Biochemist: The target is a MepB family protein from Actinomycetes.

Target sequence: MRPELAAFLTALGEAGLAPSRPVPEPEGEEYGAHTVEAGGRTVAFRIGKTTPTKVGQFVTAWRRSAAGPIRPLDAADGVALLVIASYQDDRGGYFVFPRDVLVSRGVFADGARGGKRGFRIYPPWVEPPAGQATRTRSWQVEHFLDASADGALDPARIASVFAVSAHG

Starting minibinder sequence: NSEARALELANRLIEIFDKDPMFANAKHIRRYVEKLKAEGRHKEALQVLVDMGDDDDELVQEAKAFLASQ

Computed backbone of the complex, before any changes:
């Protein structure tokens, strides 16, 4: 099991959210893609990758359609939260994005329209160039939960985020 | 025509992405883009590439303006 996923599952358990055994998503090994049920919600989990020529990290957020082509995650998939682990050197944490935020920002498709198969994430310790990257970082960091260097999350913060997402 | 322009822009973006290890980390997306190109769906291939691109990149901006004009 990926350490980032194990740490996240531990934090969910400590928050009283009773996480399920993680289910690997098909063809998703490179980004640690798993599905987890927690707190009565479906969570899609990913791990961001640092890339050498650009600030921040890259992550994929697609599934293979029944017809064969890969497609963006869709509001209709039943994913309530997309969680992306972001670790770099001695810093790390987790983006916890509600479905409605990702639809609004054009990351999730809605009705098989729009969405992105891959996109960049900007953790709070990076400083992207001015312009669109800075605007993207500013909404993304609103959903970021800091972790300690050993990957520990505050269970109270996780419980709060899951409680807020219950309104969606 | 507009499909030929979309293919040209897509190939230029692919060349940039192939020099960046990011595309090595997106192999399933890369394969999907090639499938779209082989099927003559060049505007769709371009849209996939633009969605992964840096909005501050001049070529990405050019491709977005082209797609918006279609």
């Amino acid at each position: 099991m990926r350490p980032e996923l194990a740490a996240f599952l531990t934090a969910l358990g400590e928050a009283g959210l009773a996480p399920s055994r993680p289910v690997p998503e098909p063809e998703g090994e490179e980004y640690g893609a798993h599905t987890v049920e927690a707190g009565g919600r479906t969570v899609a989990f990913r791990i961001g990758k640092t890339t050498p020529t650009k600030v921040g990290q890259f992550v994929t957020a697609w599934r293979r359609s029944a017809a064969g082509p890969i497609r963006p995650l869709d509001a209709a998939d039943g994913v309530a939260l997309l969680v992306i682990a972001s670790y770099q050197d001695d810093r790390g944490g987790y983006f916890v994005f509600p479905r409605d935020v990702l639809v609004s920002r054009g990351v999730f498709a809605d009705g098989a329209r729009g969405g992105k198969r891959g996109f960049r994430i900007y953790p709070p310790w990076v400083e992207p160039p001015a312009g669109q990257a800075t605007r993207t970082r500013s909404w993304q960091v609103e959903h970021f939960l800091d972790a300690s260097a050993d990957g520990a999350l505050d269970p109270a913060r996780i419980a709060s985020v899951f409680a807020v997402s219950a309104h969606g | 025509n507009s499909e030929a322009r979309a293919l040209e822009l897509a190939n230029r973006l692919i060349e940039i992405f192939d020099k960046d290890p990011m595309f090595a980390n997106a192999k399933h997306i890369r394969r999907y883009v090639e499938k779209l190109k082989a099927e003559g769906r060049h505007k769709e291939a371009l849209q996939v590439l633009v969605d992964m691109g840096d909005d501050d990149d001049e070529l990405v901006q050019e491709a977005k303006a082209f797609l918006a004009s279609q």

Structural biologist: All structures and outcomes here are computed predictions, untested by experiment.

Biochemist: The first round changes the binder's loops with M22G, N25Y and D54Y. What happens?

Structural biologist: The trio is predicted to destabilize the complex greatly, so the starting design remains our reference, the best so far. M22 lay against target F58, N25 hydrogen-bonded to target Y31 and K49, and D54 grazed target K54. The variant cannot be placed reliably, and no single change can be blamed.

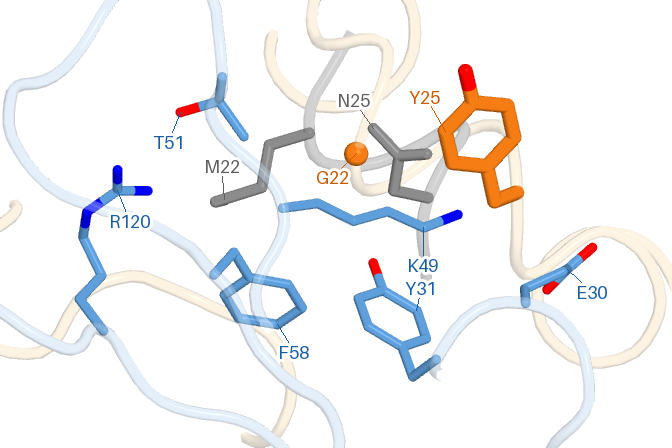
N25Y and M22G near target Y31, K49 and F58, with old side chains gray, new ones orange and target residues blue. The close-ups each come from a single predicted structure, whose polar contacts are dashed; the text goes by what most predictions agree on, which may be fewer bonds.

Biochemist: What about K27R and Y32V, in helix 2?

Structural biologist: They are predicted to diminish binding sharply and are dropped. K27 only brushed target E30, whereas Y32 rested on target P69, I70 and R117. No dependable pose emerges, perhaps because valine cannot cover the ring's footprint.

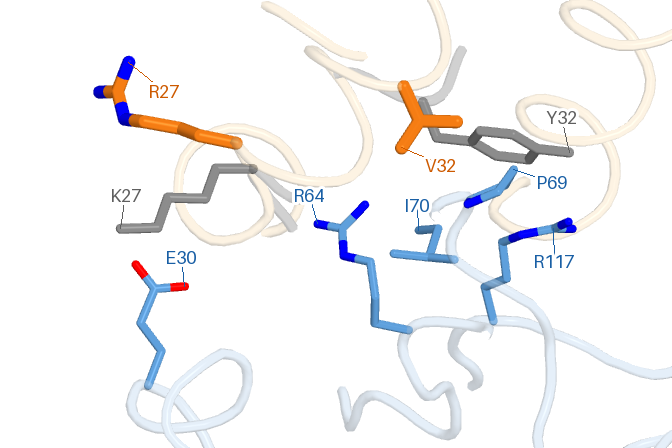
Y32V and K27R near target E30, P69, I70 and R117.

Biochemist: And G53Q, in the loop after helix 3?

Structural biologist: This change is predicted to stabilize the complex greatly and becomes the reference. Glycine made no lasting contact, while glutamine hydrogen-bonds to target K54. Binder D54 now meets target Y122 and Q132 and forms a backbone-to-backbone hydrogen bond with A133, although binder D55 leaves Q132. Replacing flexible glycine may help seat the whole loop.

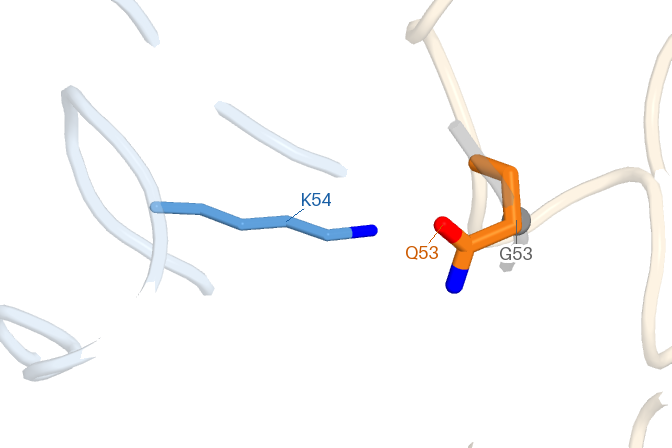
G53Q beside target K54.

Biochemist: How do M22V, H28Q and M52I fare together?

Structural biologist: They are predicted to boost binding, and all three enter the reference. Q28 gives up histidine's contact with target E27, keeps W62 and hydrogen-bonds to R64. I52 adds target G118 to its F58 contact, while V22 lets go of F58. Binder D56 gains a hydrogen bond to the backbone of target Q132 as binder D54 leaves that residue. The credit cannot be divided from this round.

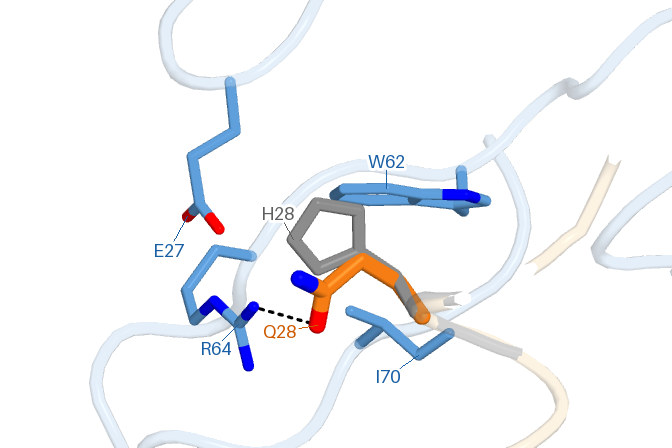
H28Q near target E27, W62 and R64.

Biochemist: Next come Y32D and I52Y.

Structural biologist: The pair is predicted to destabilize the complex severely and is discarded. D32 forms a salt bridge with target R64 and a hydrogen bond to the I70 backbone, but abandons P69 and R117. Y52 keeps target F58 and loses G118, and the hydrogen bonds from binder Q28 and Q53 disappear. A new charge pair apparently cannot repay those losses.

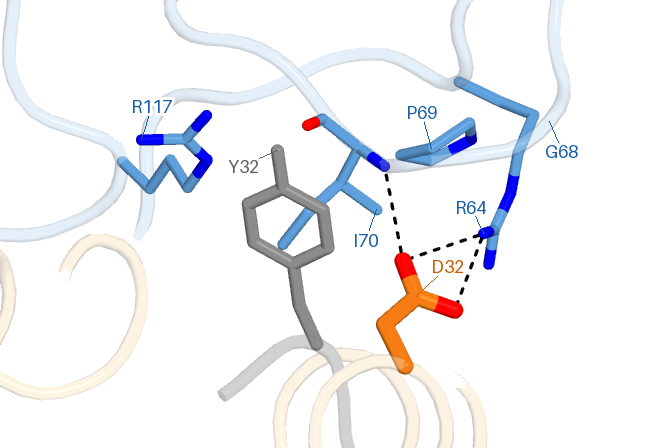
Y32D near target R64, P69, I70 and R117.

Biochemist: What follows from A24P, D51E and D55E?

Structural biologist: They are predicted to diminish binding heavily, with no trustworthy pose, so the reference stands. A24 skimmed target E30, D51 lay against target K116, and D55 formed a salt bridge with target K54. Glutamate preserves charge but lengthens the side chain, and proline restricts the backbone; either could disturb the fit.

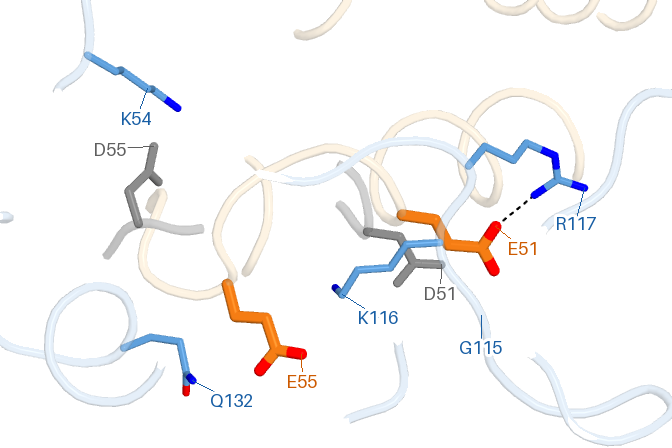
D51E and D55E near target K54 and K116.

Biochemist: And Y32R alone?

Structural biologist: It is predicted to destabilize the complex greatly and is rejected. The ring that covered target P69, I70 and R117 is gone, and the binder finds no reliable position. This isolates position 32 as important. A flexible, positive side chain probably suits neither the nonpolar patch nor the neighboring target arginine.

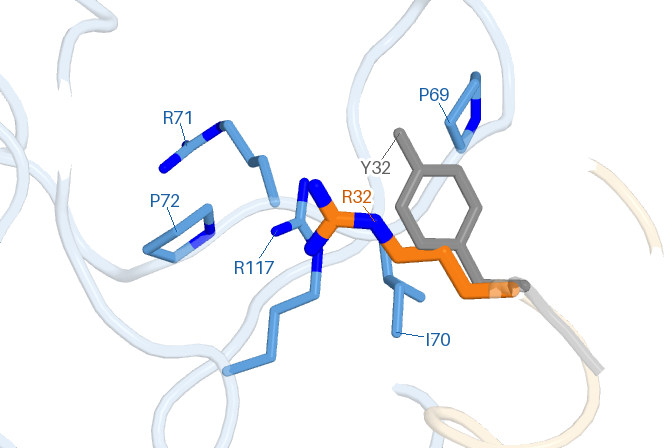
Y32R laid onto the earlier design's pose, near target P69, I70 and R117.

Biochemist: What do Q28H and D54M do?

Structural biologist: Together they are predicted to diminish binding drastically, so neither stays. Q28 touched target W62 and hydrogen-bonded to R64; D54 nestled against target R120, Y122 and T136, hydrogen-bonding to the latter two. The new pose is uncertain. Earlier designs accommodated H28, so I suspect methionine, which cannot reproduce the carboxylate's hydrogen bonds.

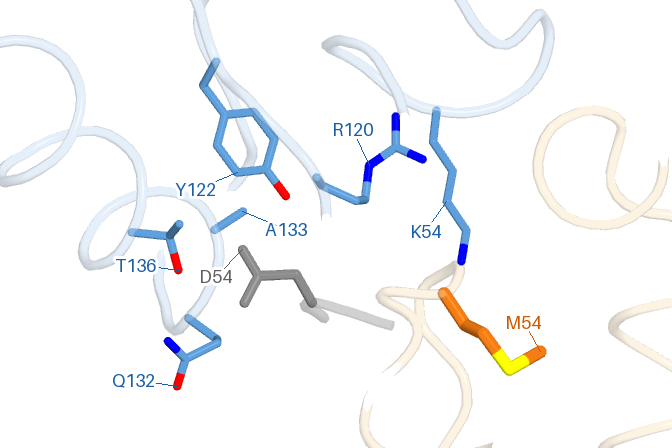
D54M laid onto the earlier design's pose, near target R120, Y122 and T136.

Biochemist: How about P21V with I29L?

Structural biologist: Binding is predicted to stay about level, and the reference is retained. Valine touches target P52 as proline did, while leucine keeps target R117 but loses W62. Binder D20 gains hydrogen bonds to target T51 and the T53 backbone, while contacts with target F58, K116 and R120 slip elsewhere. Gains and losses may cancel.

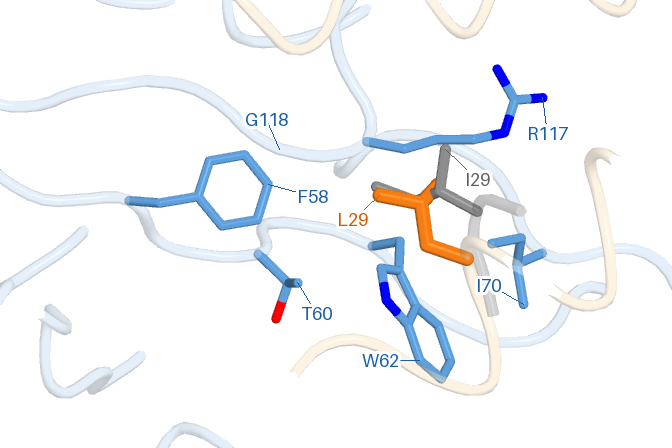
I29L near target W62 and R117.

Biochemist: The next round combines D20N, I52M and D55Q.

Structural biologist: That is predicted to destabilize the complex badly and is set aside. D20 hydrogen-bonded to target T53, I52 sat against target F58 and G118, and D55 paired with target K54. No convincing pose remains. Removing two negative charges facing a lysine- and arginine-rich surface is a plausible cause.

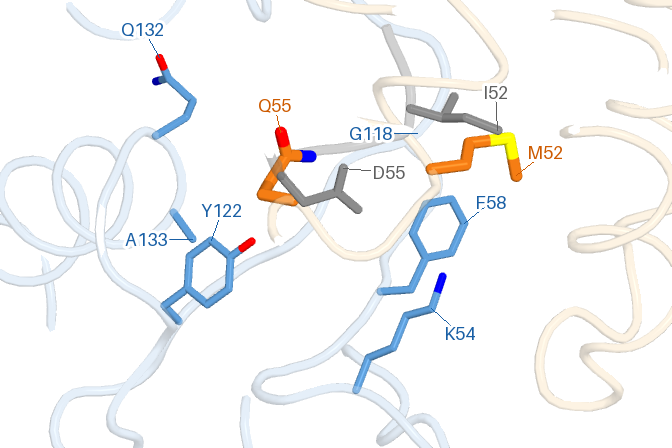
I52M and D55Q near target K54, F58 and G118.

Biochemist: And D55E with D56K?

Structural biologist: They are predicted to diminish binding steeply, leaving the reference unchanged. D55 supplied the salt bridge to target K54, and D56 hydrogen-bonded to the backbone of target Q132. The variant has no clear placement. Lysine reverses the charge and cannot accept a hydrogen bond, though the longer glutamate may also contribute.

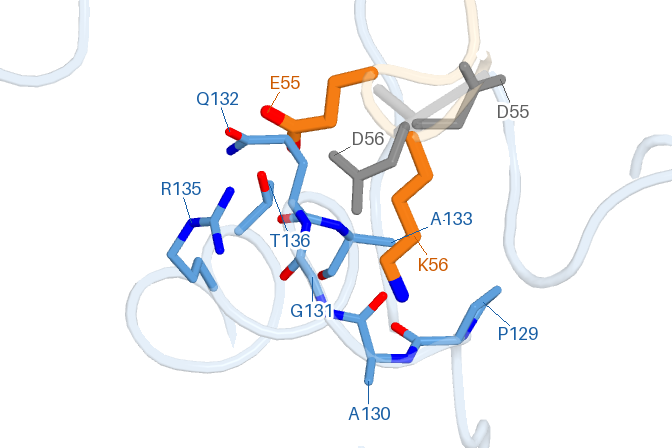
D56K and D55E laid onto the earlier design's pose, near target Q132 and R135.

Biochemist: What about I29T, D55E and D56L?

Structural biologist: These are predicted to destabilize the complex greatly and are not kept. The same two aspartates are replaced, along with the isoleucine that leaned on target W62 and R117, and the pose is unresolved. Threonine offers less nonpolar surface, and leucine has no hydrogen-bonding side chain. D55E recurs in these setbacks, but never alone.

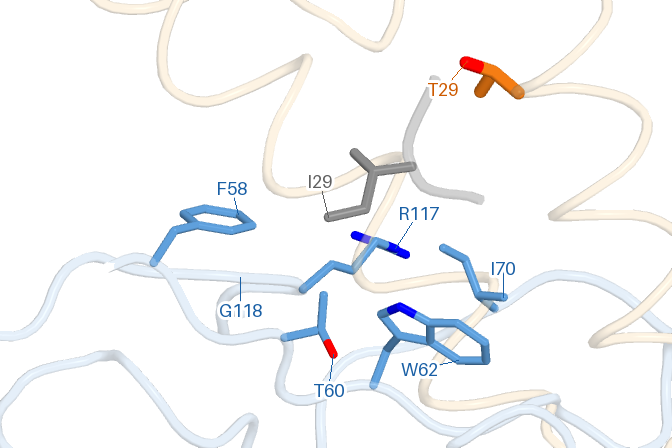
I29T laid onto the earlier design's pose, near target W62 and R117.

Biochemist: Suppose Y32R comes with V48L, in helix 3.

Structural biologist: The combination is predicted to diminish binding severely and is dropped. Both original residues touched target R117, and the variant cannot be positioned with confidence. Y32R did as much by itself, so we learn only that leucine does not rescue it.

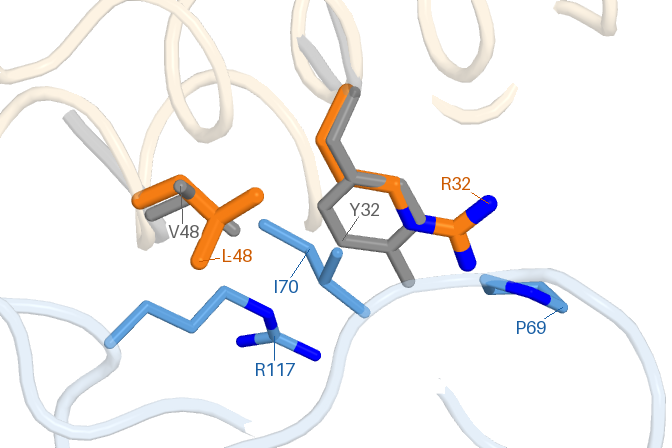
Y32R and V48L laid onto the earlier design's pose, near target P69, I70 and R117.

Biochemist: What does restoring methionine with V22M do?

Structural biologist: It is predicted to leave stability essentially unchanged, so valine stays. Methionine reaches target T51, where valine had no persistent partner, without evident benefit. This suggests that the gain in round four came mainly from the other changes.

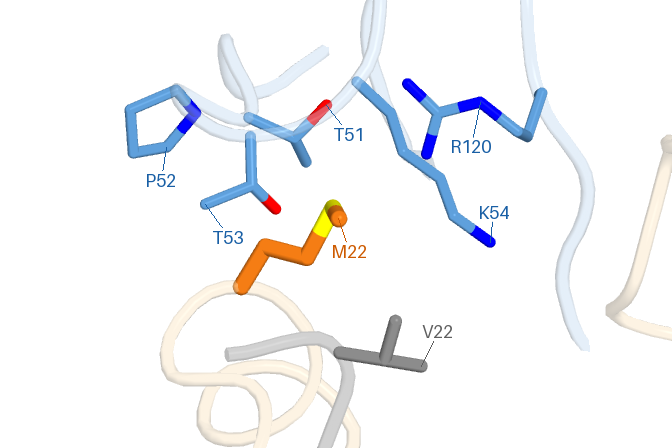
V22M near target T51 and P52.

Biochemist: How do Y32W and D54E fare?

Structural biologist: They are predicted to destabilize the complex substantially and are rejected. Tryptophan preserves tyrosine's partners, though binder V48 loses target R117. E54 keeps a hydrogen bond to target T136 and forms a salt bridge with K116, but leaves R120 and Y122; binder Q53 also loses target K54. Glutamate may be too long here, although the bulkier ring could share the blame.

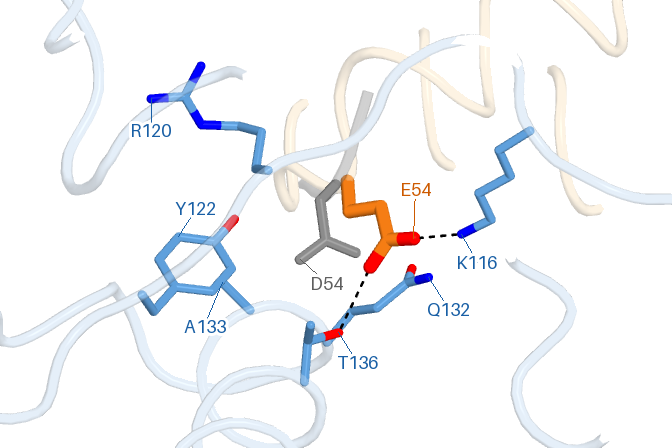
D54E near target K116, R120, Y122 and T136.

Biochemist: Next are N25Q, I52M and Q53G.

Structural biologist: The set is predicted to diminish binding, and the reference holds. Q25 trades a backbone hydrogen bond with target Y31 for a hydrogen bond to K49, while M52 keeps target F58 and G118. Glycine forfeits the bond to target K54, and binder D54 loses target R120 and Y122. That partly undoes round three, making Q53G the likeliest cause.

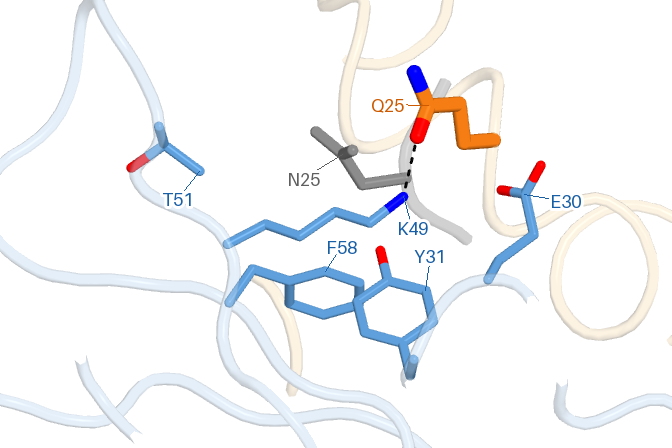
N25Q near target Y31 and K49.

Biochemist: And Y32M with I52S?

Structural biologist: They are predicted to destabilize the complex greatly, so neither is adopted. Methionine holds target I70 and R117 but misses P69, and serine retains target F58 without G118. Binder D54 also loses target R120 and its hydrogen bond to Y122. The slimmer side chains probably fill the interface less well.

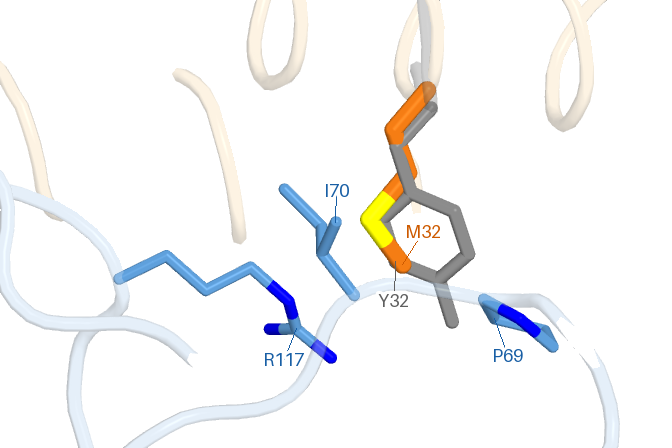
Y32M near target P69, I70 and R117.

Biochemist: What happens with P21I and I52M?

Structural biologist: The pair is predicted to boost binding and becomes the reference. I21 maintains contact with target P52, while M52 keeps target G118 and leaves F58. Binder D20 gains hydrogen bonds to target T51 and the T53 backbone, though binder Q28 loses its bond to target R64. Similar D20 gains brought no benefit in round nine, so the contacts do not fully explain this.

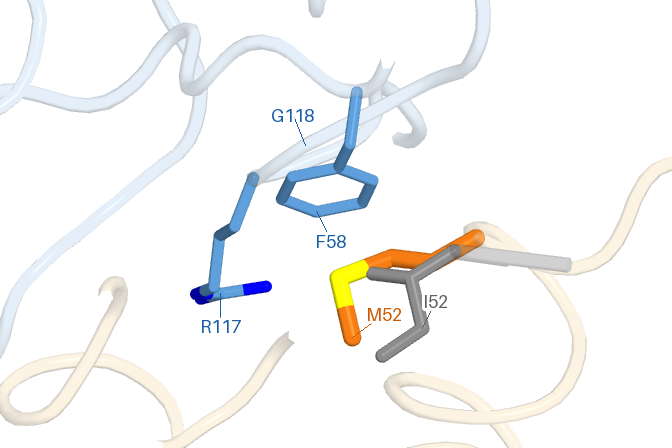
I52M near target F58 and G118.

Biochemist: And I16L, in helix 1, with Y32I?

Structural biologist: They are predicted to diminish binding sharply and are discarded. Leucine loses only a glancing contact with target K54. I32 keeps target I70 and R117 but misses P69, and binder I29 loses target I70. The missing ring is the likelier explanation.

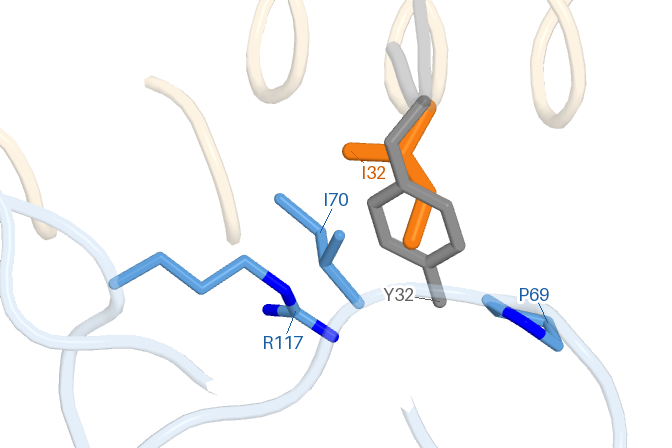
Y32I near target P69, I70 and R117.

Biochemist: Which design is best overall?

Structural biologist: The one from round eighteen, carrying P21I, M22V, H28Q and G53Q, with methionine restored at 52. It is predicted to boost binding greatly over the start, and its modelled interface is confident.

Its sequence is: NSEARALELANRLIEIFDKDIVFANAKQIRRYVEKLKAEGRHKEALQVLVDMQDDDDELVQEAKAFLASQ

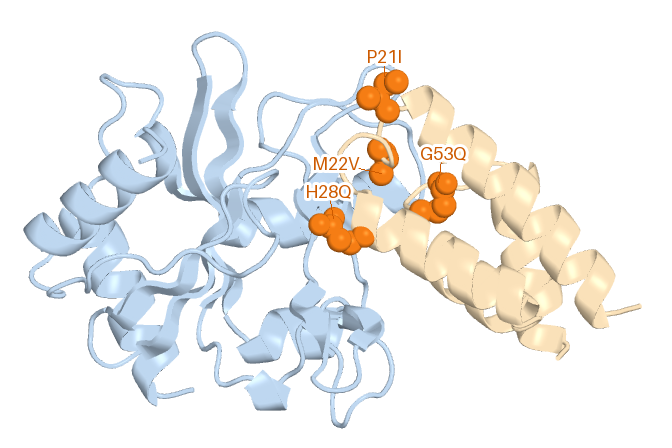
The whole final complex, with the target pale blue, the binder pale orange and side chains that differ from the start as orange spheres.

Biochemist: So what does this target want from a binder?

Structural biologist: The predictions favor a nonpolar patch with polar anchors beside it. Tyrosine at binder position 32 covers target P69, I70 and R117, supported by hydrophobic I29 and V48, with Q28 against target W62. Position 52 suits methionine or isoleucine near target G118, and 21 a nonpolar side chain against target P52. Position 22 accepts valine or methionine.

Among the anchors, they favor glutamine at 53, hydrogen-bonded to target K54, and short acidic side chains around it. Binder D54 engages target Y122, A133 and T136, D55 pairs with target K54, and D56 bonds to the backbone of target Q132. Across the interface, binder D20 holds target T51, T53 and R120, and N25 meets target Y31 and K49.

They argue against replacing Y32, especially with arginine, against glycine at 53, and against lengthening, neutralizing or reversing the charge of the aspartates, although those were only changed in combinations. A new salt bridge is not expected to make up for a lost fit.